# Reading a nanobody interface with myomesin-3

The target is a fibronectin type-III domain of human myomesin-3: APYGFALLNCGKNEMVIGWKPPKRRGGGKILGYFLDQHDSEELDWHAVNQQPIPTRVCKVSDLHEGHFYEFRARAANWAGVGELSAPSSLFECKEW

The starting nanobody, numbered sequentially along its chain: EVQLLESGGGLVQPGGSLRLSCAASGFTSDDLIMSWVRQAPGKGPEWVSGIDNRDGYTYYADSVQGRFTISRDNSKNTLYLQMNSLRAEDTAVYYCARIAYEDGRSYDPNNIKVSRGQGTLVTVSS

Predicted structure:
């Protein structure tokens, strides 16, 4: 599973989130990642992307200023989708 | 306390290259992330690239992936951005930034301090 979530930049209504590839790479090249977000004030997780992210960074938009968010991800390769990560730390959405 | 000074900007033609430098005073090995952010005329800031000082992992915005390379020389307290295959849309003032946790906790978002320099202008024009 991916790990090491980092808040790389933060604005009023957006975050740039980075992560590290799974430590065990399995048998194939990672083609991309699926990222979920969770607003600590809401019950459910929501998908950030519908198509795989080919890199290890994502700009997440339309966030509520002052809310706390956590993220989780899974890697995809030619064989399918890997194990879902543990959630990140809570990150506050406020302009840096 | 921490001071950041960018340099290396200038006028280049599309397809050209530049290397930006960011000299840091007061820089320590405890810094969490160093990054480059750019601001084009009349637009808001855009994050470009970052490096995690603890393990050297690098991150790039989609718009610069494969063209820009971030690196750091700890012996000189200097962050670099090598910019290749420059395009008109890369025209901006480029700022370096330092993200650190004041209490030494690696991931406490309530204790983040962000420092930025004055910027260096990059103009890509045919």

Every structure and binding outcome here is a model's prediction, not a measurement.

## CDR2 and CDR3

What happens if we change the binder's tyrosine 59 to aspartate?

Result: The substitution is predicted to destabilize the complex severely, so the starting design remains the parent, the best design so far. Tyr59 lies against target Leu8 and Gly18, whereas the Asp59 candidate cannot be placed with confidence. A short, charged side chain probably makes a poor cover for this nonpolar patch.

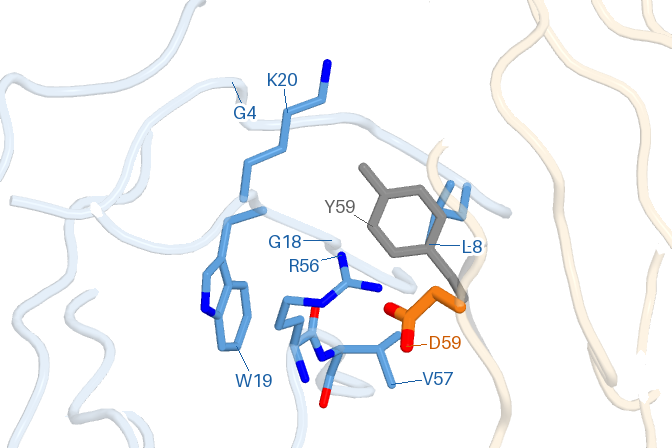
Tyrosine 59 to aspartate, laid onto the parent's pose, with the old side chain gray, the new one orange and target residues, including Leu8 and Gly18, blue. Each close-up shows one of several predicted models, with close polar atoms joined by dashes; the description keeps to bonds found in a majority of the models.

What about asparagine 110 to arginine together with isoleucine 112 to threonine, both in CDR3?

Result: The pair is predicted to be helpful, and this candidate becomes the parent. Asn110 grazes target Phe68 and Glu92, Arg110 only Phe68, and Thr112 gives up isoleucine's contact with target Trp96. Elsewhere, binder Ser35 gains a hydrogen bond to the backbone of target Leu8. The local contacts do not explain the gain, and neither substitution can be credited alone.

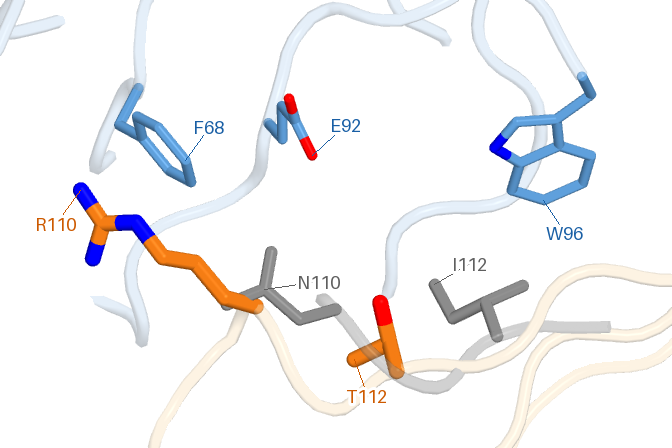
Asparagine 110 to arginine and isoleucine 112 to threonine, with target Phe68, Glu92 and Trp96.

How does changing tyrosine 57 to aspartate in CDR2 affect the complex?

Result: It is predicted to be harmless, and the parent stays. Tyr57 rests against target Lys20, Pro21 and Arg56, while Asp57 forms salt bridges with Lys20 and Arg56. Attraction to these positive loop residues plausibly makes up for the lost ring.

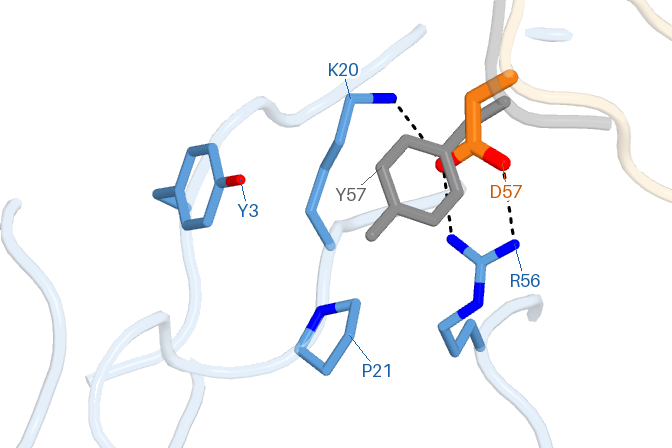
Tyrosine 57 to aspartate, with target Lys20, Pro21 and Arg56.

And tyrosine 57 to glutamate, combined with alanine 97 to serine in CDR3?

Result: By the model, this candidate is about as likely to bind as the parent, which is retained. Glu57 leaves target Pro21 but still touches Lys20 and forms a salt bridge with Arg56. Ser97 loses alanine's contact with target Trp96. Charge may again stand in for the ring, though the second substitution blurs the comparison.

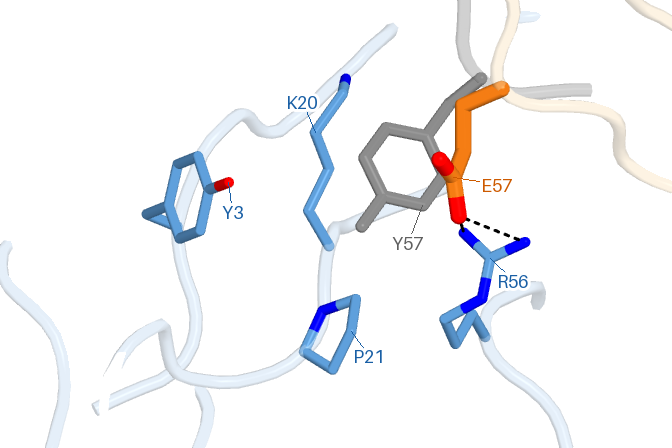
Tyrosine 57 to glutamate, with target Lys20, Pro21 and Arg56.

What follows from changing arginine 105 to glycine and threonine 112 back to isoleucine, both in CDR3?

Result: Together they are predicted to stabilize the complex, and both are carried forward. Position 105 has no lasting target contact before or after, while Ile112, unlike threonine, brushes target Leu7 and Trp96. Binder Tyr101 gains a hydrogen bond to the backbone of target Leu7, although Ser35 loses its own to Leu8. The loop may settle differently, through either substitution or both.

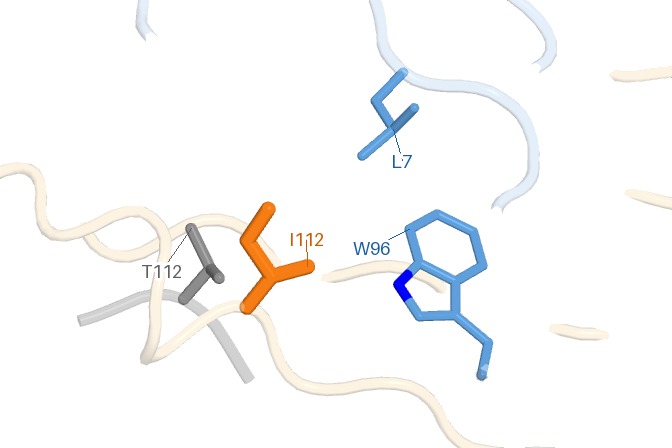
Threonine 112 to isoleucine, with target Leu7 and Trp96.

## The target's nonpolar surface

Suppose we change serine 35 to phenylalanine in CDR1 and proline 109 to phenylalanine in CDR3: what do you expect?

Result: The candidate is far less likely to bind, by the model, and is set aside. In the parent, Ser35 just reaches target Leu8, and Pro109 nestles against target Phe68 and Leu90. The candidate has no reliable pose, so crowding by the rings and loss of proline's stiffness are only possible explanations.

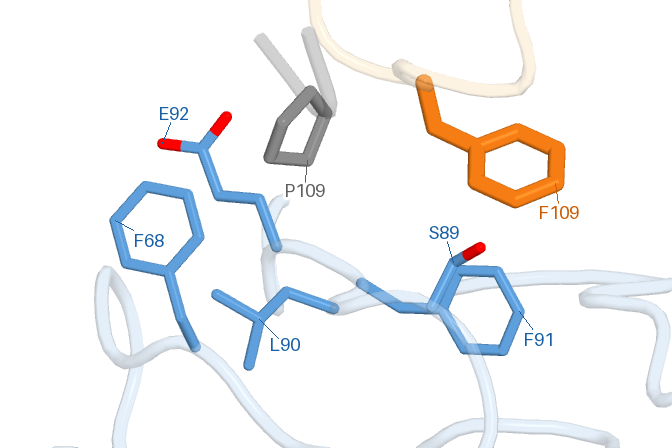
Proline 109 to phenylalanine, laid onto the parent's pose, with target Phe68 and Leu90.

How does the binder fare with isoleucine 33 to leucine in CDR1 and tyrosine 59 to methionine in CDR2?

Result: The pair is predicted to be very harmful and is not kept. Position 33 shifts from target Leu8 to Ala6. Met59 holds on to target Leu8 and Val57 but loses Gly18 and Arg56. A flexible chain may not replace a broad ring, although Leu33 could share the blame.

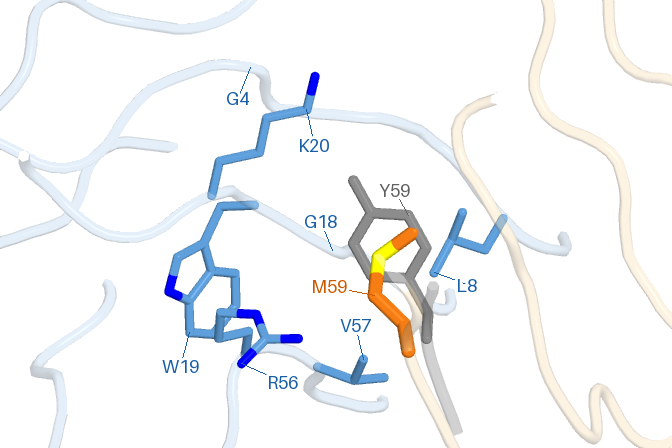
Tyrosine 59 to methionine, with target Leu8, Gly18, Arg56 and Val57.

What do isoleucine 99 to glutamate and isoleucine 112 to valine do in CDR3?

Result: They are predicted to destabilize the complex, so the parent stands. Glu99 still meets target Trp96, but Val112 loses the light contact with target Leu7 and Trp96, and binder Tyr101 loses its hydrogen bond. Placing a charge against the largely nonpolar tryptophan may be costly, as may shortening residue 112.

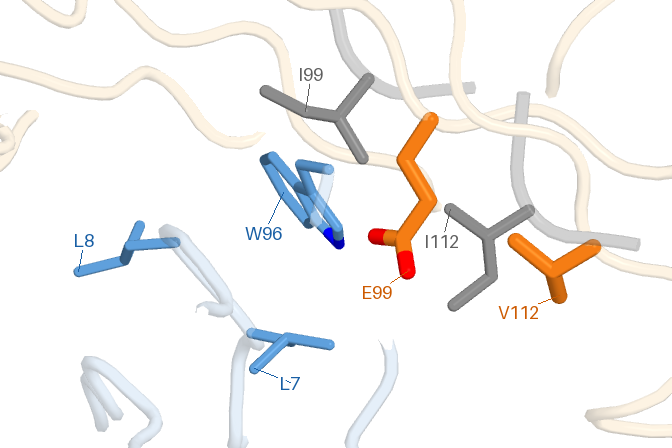
Isoleucine 99 to glutamate and isoleucine 112 to valine, with target Leu7, Leu8 and Trp96.

## Along CDR2

What is the effect of changing aspartate 52 to isoleucine?

Result: This substitution is predicted to be harmful and is dropped. Asp52 forms a salt bridge with target Lys20, whereas Ile52 only skims target Ala6. With no other substitution present, the lost charge pairing is the likeliest cause.

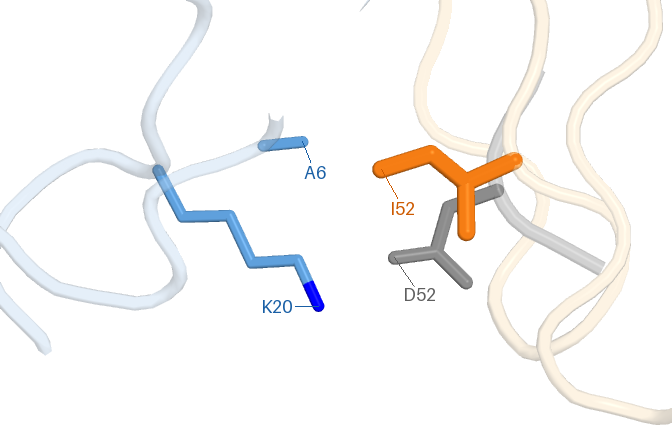
Aspartate 52 to isoleucine, with target Ala6 and Lys20.

What if the only substitution is tyrosine 59 to leucine?

Result: Binding becomes far less likely, by the model, and Tyr59 stays. Leu59 still touches target Leu8 and Arg56 but no longer Gly18 or Val57. Alongside the aspartate and methionine candidates, this suggests that nonpolar character is not enough. Glycine has no side chain, so target Gly18 probably leaves a flat space that suits an aromatic ring.

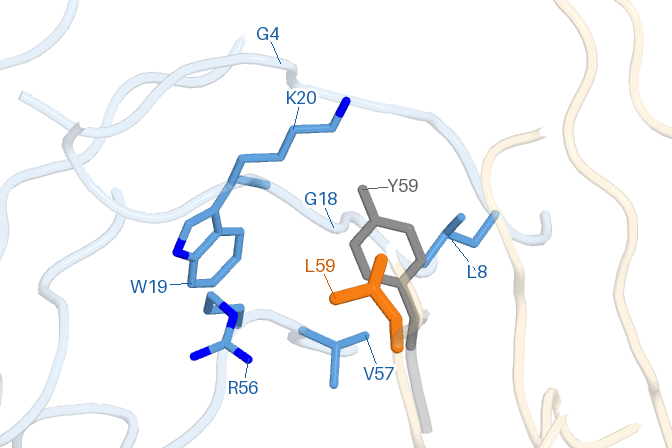
Tyrosine 59 to leucine, with target Leu8, Gly18, Arg56 and Val57.

Where does changing asparagine 53 to valine leave us?

Result: The substitution is predicted to stabilize the complex, and this candidate is the new parent. Neither side chain keeps up a contact with the target, so the contacts offer no explanation. Valine restricts the backbone and might favor a useful CDR2 shape, but that is conjecture.

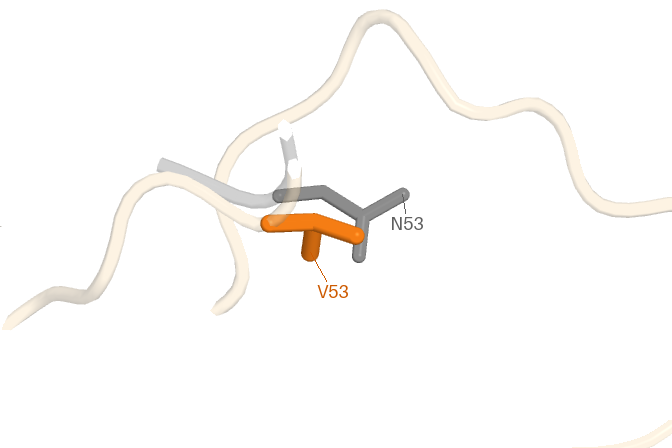
Asparagine 53 to valine, with no target residue close enough to be drawn.

## Around target Lys20, Leu90 and Trp96

How does the complex respond to tyrosine 57 to isoleucine in CDR2 plus tyrosine 107 to leucine in CDR3?

Result: The pair is predicted to destabilize it greatly, and the parent is unchanged. In the parent, Tyr57 covers target Lys20 and Pro21, while Tyr107 leans on target Ser89 and hydrogen-bonds to the backbone of Leu90. The model finds no convincing placement for the candidate, and we cannot tell which lost tyrosine matters more.

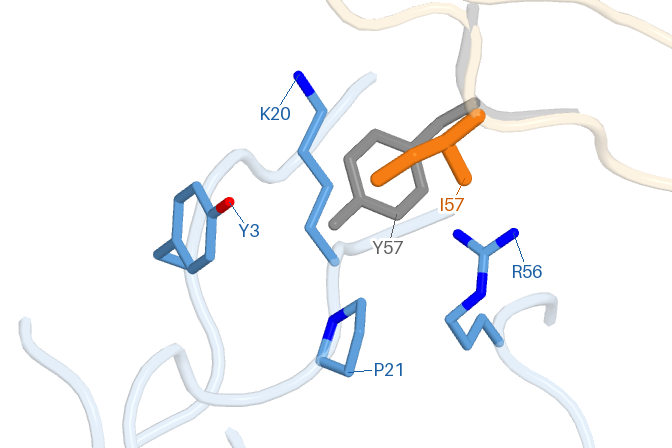
Tyrosine 57 to isoleucine, laid onto the parent's pose, with target Lys20, Pro21 and Arg56.

What happens when the binder's tyrosine 57 to glutamate is paired with proline 109 to lysine?

Result: This candidate is less likely to bind, by the model, and goes no further. Glu57 again forms a salt bridge with target Arg56, and Lys109 keeps proline's contacts with target Phe68 and Leu90. However, binder Tyr107 loses its hold on target Ser89 and Leu90, and binder Asp108 bonds to the Leu90 backbone instead. Since Glu57 appears tolerated in an earlier parent, suspicion falls on Lys109, without proof.

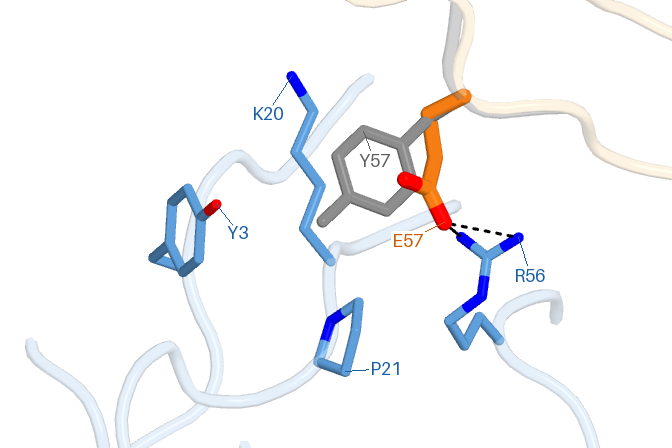
Tyrosine 57 to glutamate, with target Tyr3, Lys20, Pro21 and Arg56.

What would you predict for valine 114 to leucine in CDR3?

Result: It is predicted to be very harmful, so Val114 remains. Both side chains sit against target Trp96, but with leucine, binder Tyr101 and Tyr107 lose their hydrogen bonds to the target backbone at Leu7 and Leu90. The extra length probably displaces CDR3, preserving the local contact at the expense of others.

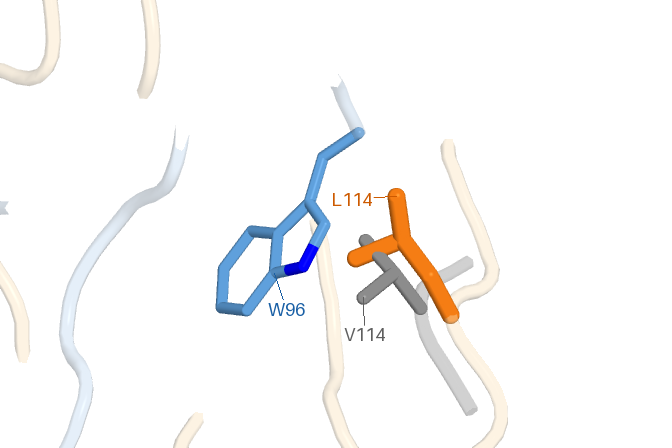
Valine 114 to leucine, with target Trp96.

And for tyrosine 107 to valine, in the same loop?

Result: The substitution is predicted to destabilize the complex strongly and is not adopted. Tyr107 touches target Ser89 and hydrogen-bonds to the Leu90 backbone, whereas Val107 makes no consistent contact. Valine is presumably too small to engage this target loop.

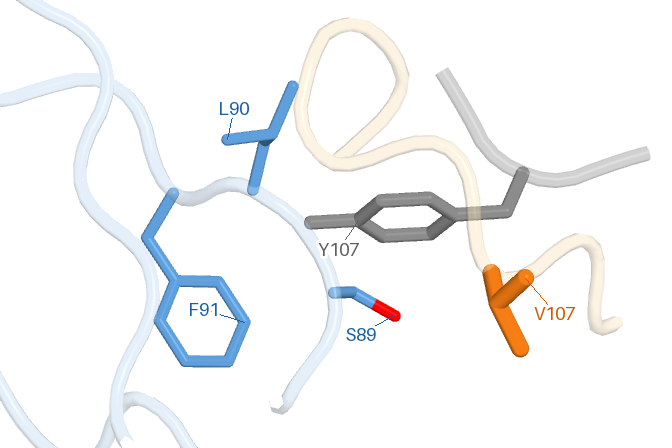
Tyrosine 107 to valine, with target Ser89, Leu90 and Phe91.

Back in CDR2, how does tyrosine 57 to threonine compare with the parent?

Result: By the model, the candidate is much less likely to bind, and Tyr57 is kept. Thr57 reaches target Lys20 but not Pro21, and binder Tyr101 comes away from target Leu7. Size alone is an unlikely explanation, because the small aspartate is tolerated in an earlier parent. More plausibly, threonine gives up the ring without offering a compensating charge.

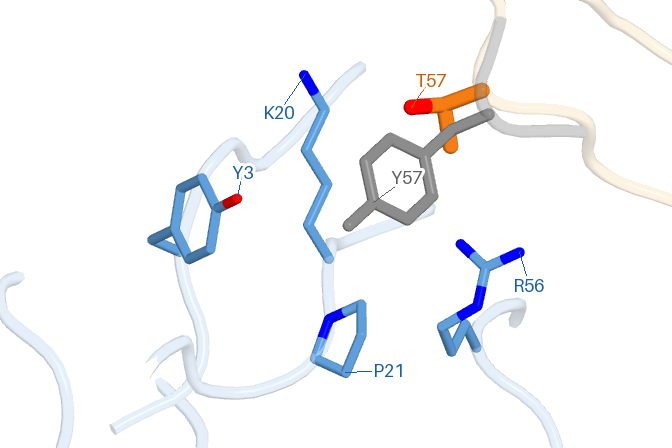
Tyrosine 57 to threonine, with target Lys20, Pro21 and Arg56.

What comes of isoleucine 99 to phenylalanine with arginine 110 to histidine, both in CDR3?

Result: The combination is predicted to be highly harmful and is discarded. The parent's Ile99 contacts target Trp96, and its Arg110 lies along target Phe68. No dependable pose emerges for the candidate. Phenylalanine may be too bulky beside the tryptophan, but its effect cannot be separated from the histidine's.

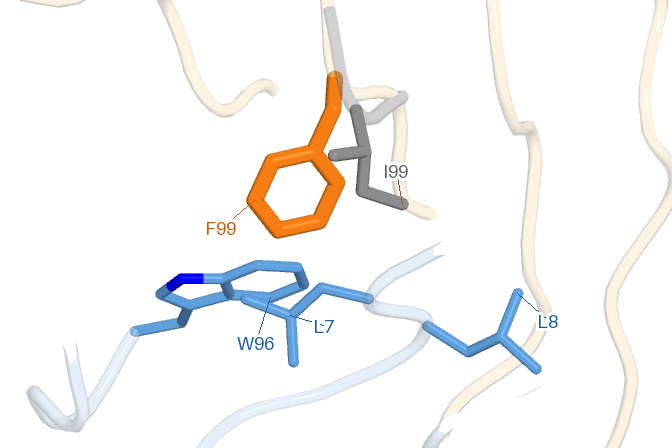
Isoleucine 99 to phenylalanine, laid onto the parent's pose, with target Leu7, Leu8 and Trp96.

What if CDR3 instead takes tyrosine 107 to proline and arginine 110 to asparagine?

Result: These are predicted to destabilize the complex severely, and neither is kept. Asn110 maintains contact with target Phe68, but Pro107 has no stable contact where tyrosine engages target Ser89 and Leu90. The resemblance to the Val107 candidate points to the missing tyrosine, though reverting position 110 may contribute.

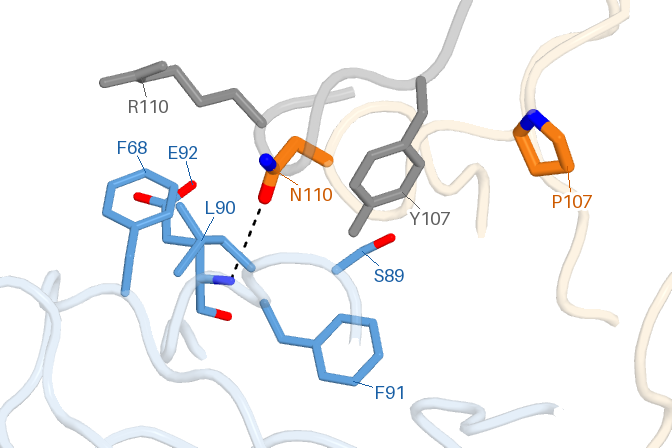
Tyrosine 107 to proline and arginine 110 to asparagine, with target Phe68, Ser89 and Leu90.

How do aspartate 55 to tyrosine in CDR2 and valine 114 to methionine in CDR3 play out?

Result: The candidate is far less likely to bind, by the model, and the parent stands. Tyr55 touches target Lys20 but cannot reproduce aspartate's salt bridge. Met114 stays against target Trp96, yet binder Tyr101 loses its hydrogen bond, as it does with Leu114. The lost charge, the longer side chain or both could be responsible.

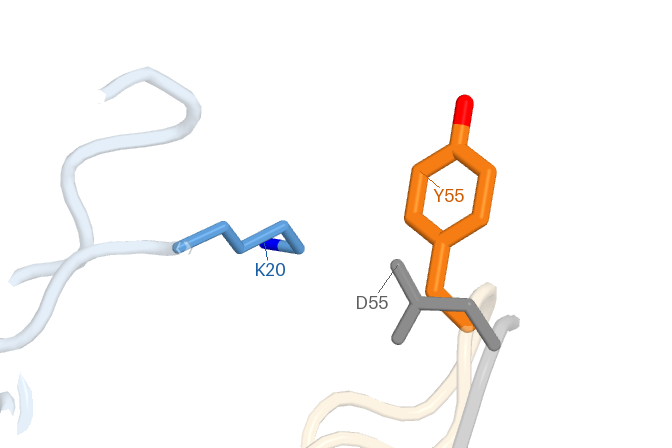
Aspartate 55 to tyrosine, with target Lys20.

## The whole interface

The best design is the parent established by asparagine 53 to valine, which also carries arginine 105 to glycine and asparagine 110 to arginine. By the model, it is far more likely to bind than the starting nanobody.

Its sequence is: EVQLLESGGGLVQPGGSLRLSCAASGFTSDDLIMSWVRQAPGKGPEWVSGIDVRDGYTYYADSVQGRFTISRDNSKNTLYLQMNSLRAEDTAVYYCARIAYEDGGSYDPRNIKVSRGQGTLVTVSS

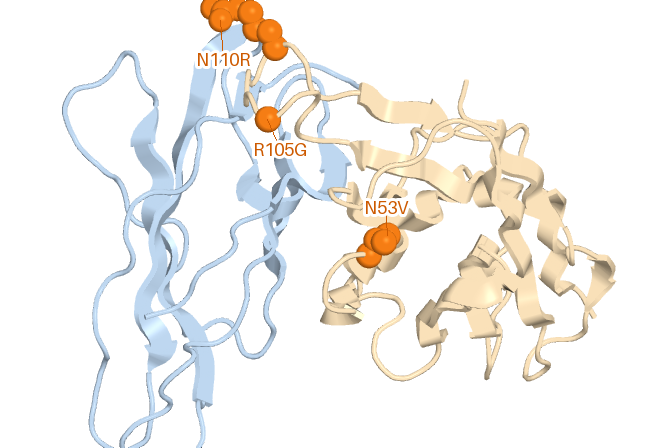
The final complex, with the target pale blue, the binder pale orange and side chains that differ from the start as orange spheres.

So what does this target want from a binder? Over the target's strands, the predictions favor a broad aromatic residue, binder Tyr59, covering Leu8, Gly18 and Val57. Binder Ile33 and framework Trp47 add nonpolar contact nearby. Around target Lys20, they favor acidic side chains at binder positions 52 and 55, with tyrosine at 57 or an acid that can reach target Arg56.

In CDR3, the predictions favor compact nonpolar residues, Ile99 and Val114, against target Trp96. Binder Tyr101 and Tyr107 supply hydrogen bonds to the target backbone, while Pro109 and Arg110 rest on target Phe68. Binder Val53 is favored without touching the target, and the evidence for Gly105 and Arg110 comes only from paired substitutions.

By the same predictions, a designer should avoid aliphatic or acidic replacements for Tyr59, small residues at 107, neutral nonaromatic residues at 57, loss of the acids facing target Lys20, and extra bulk or charge beside target Trp96.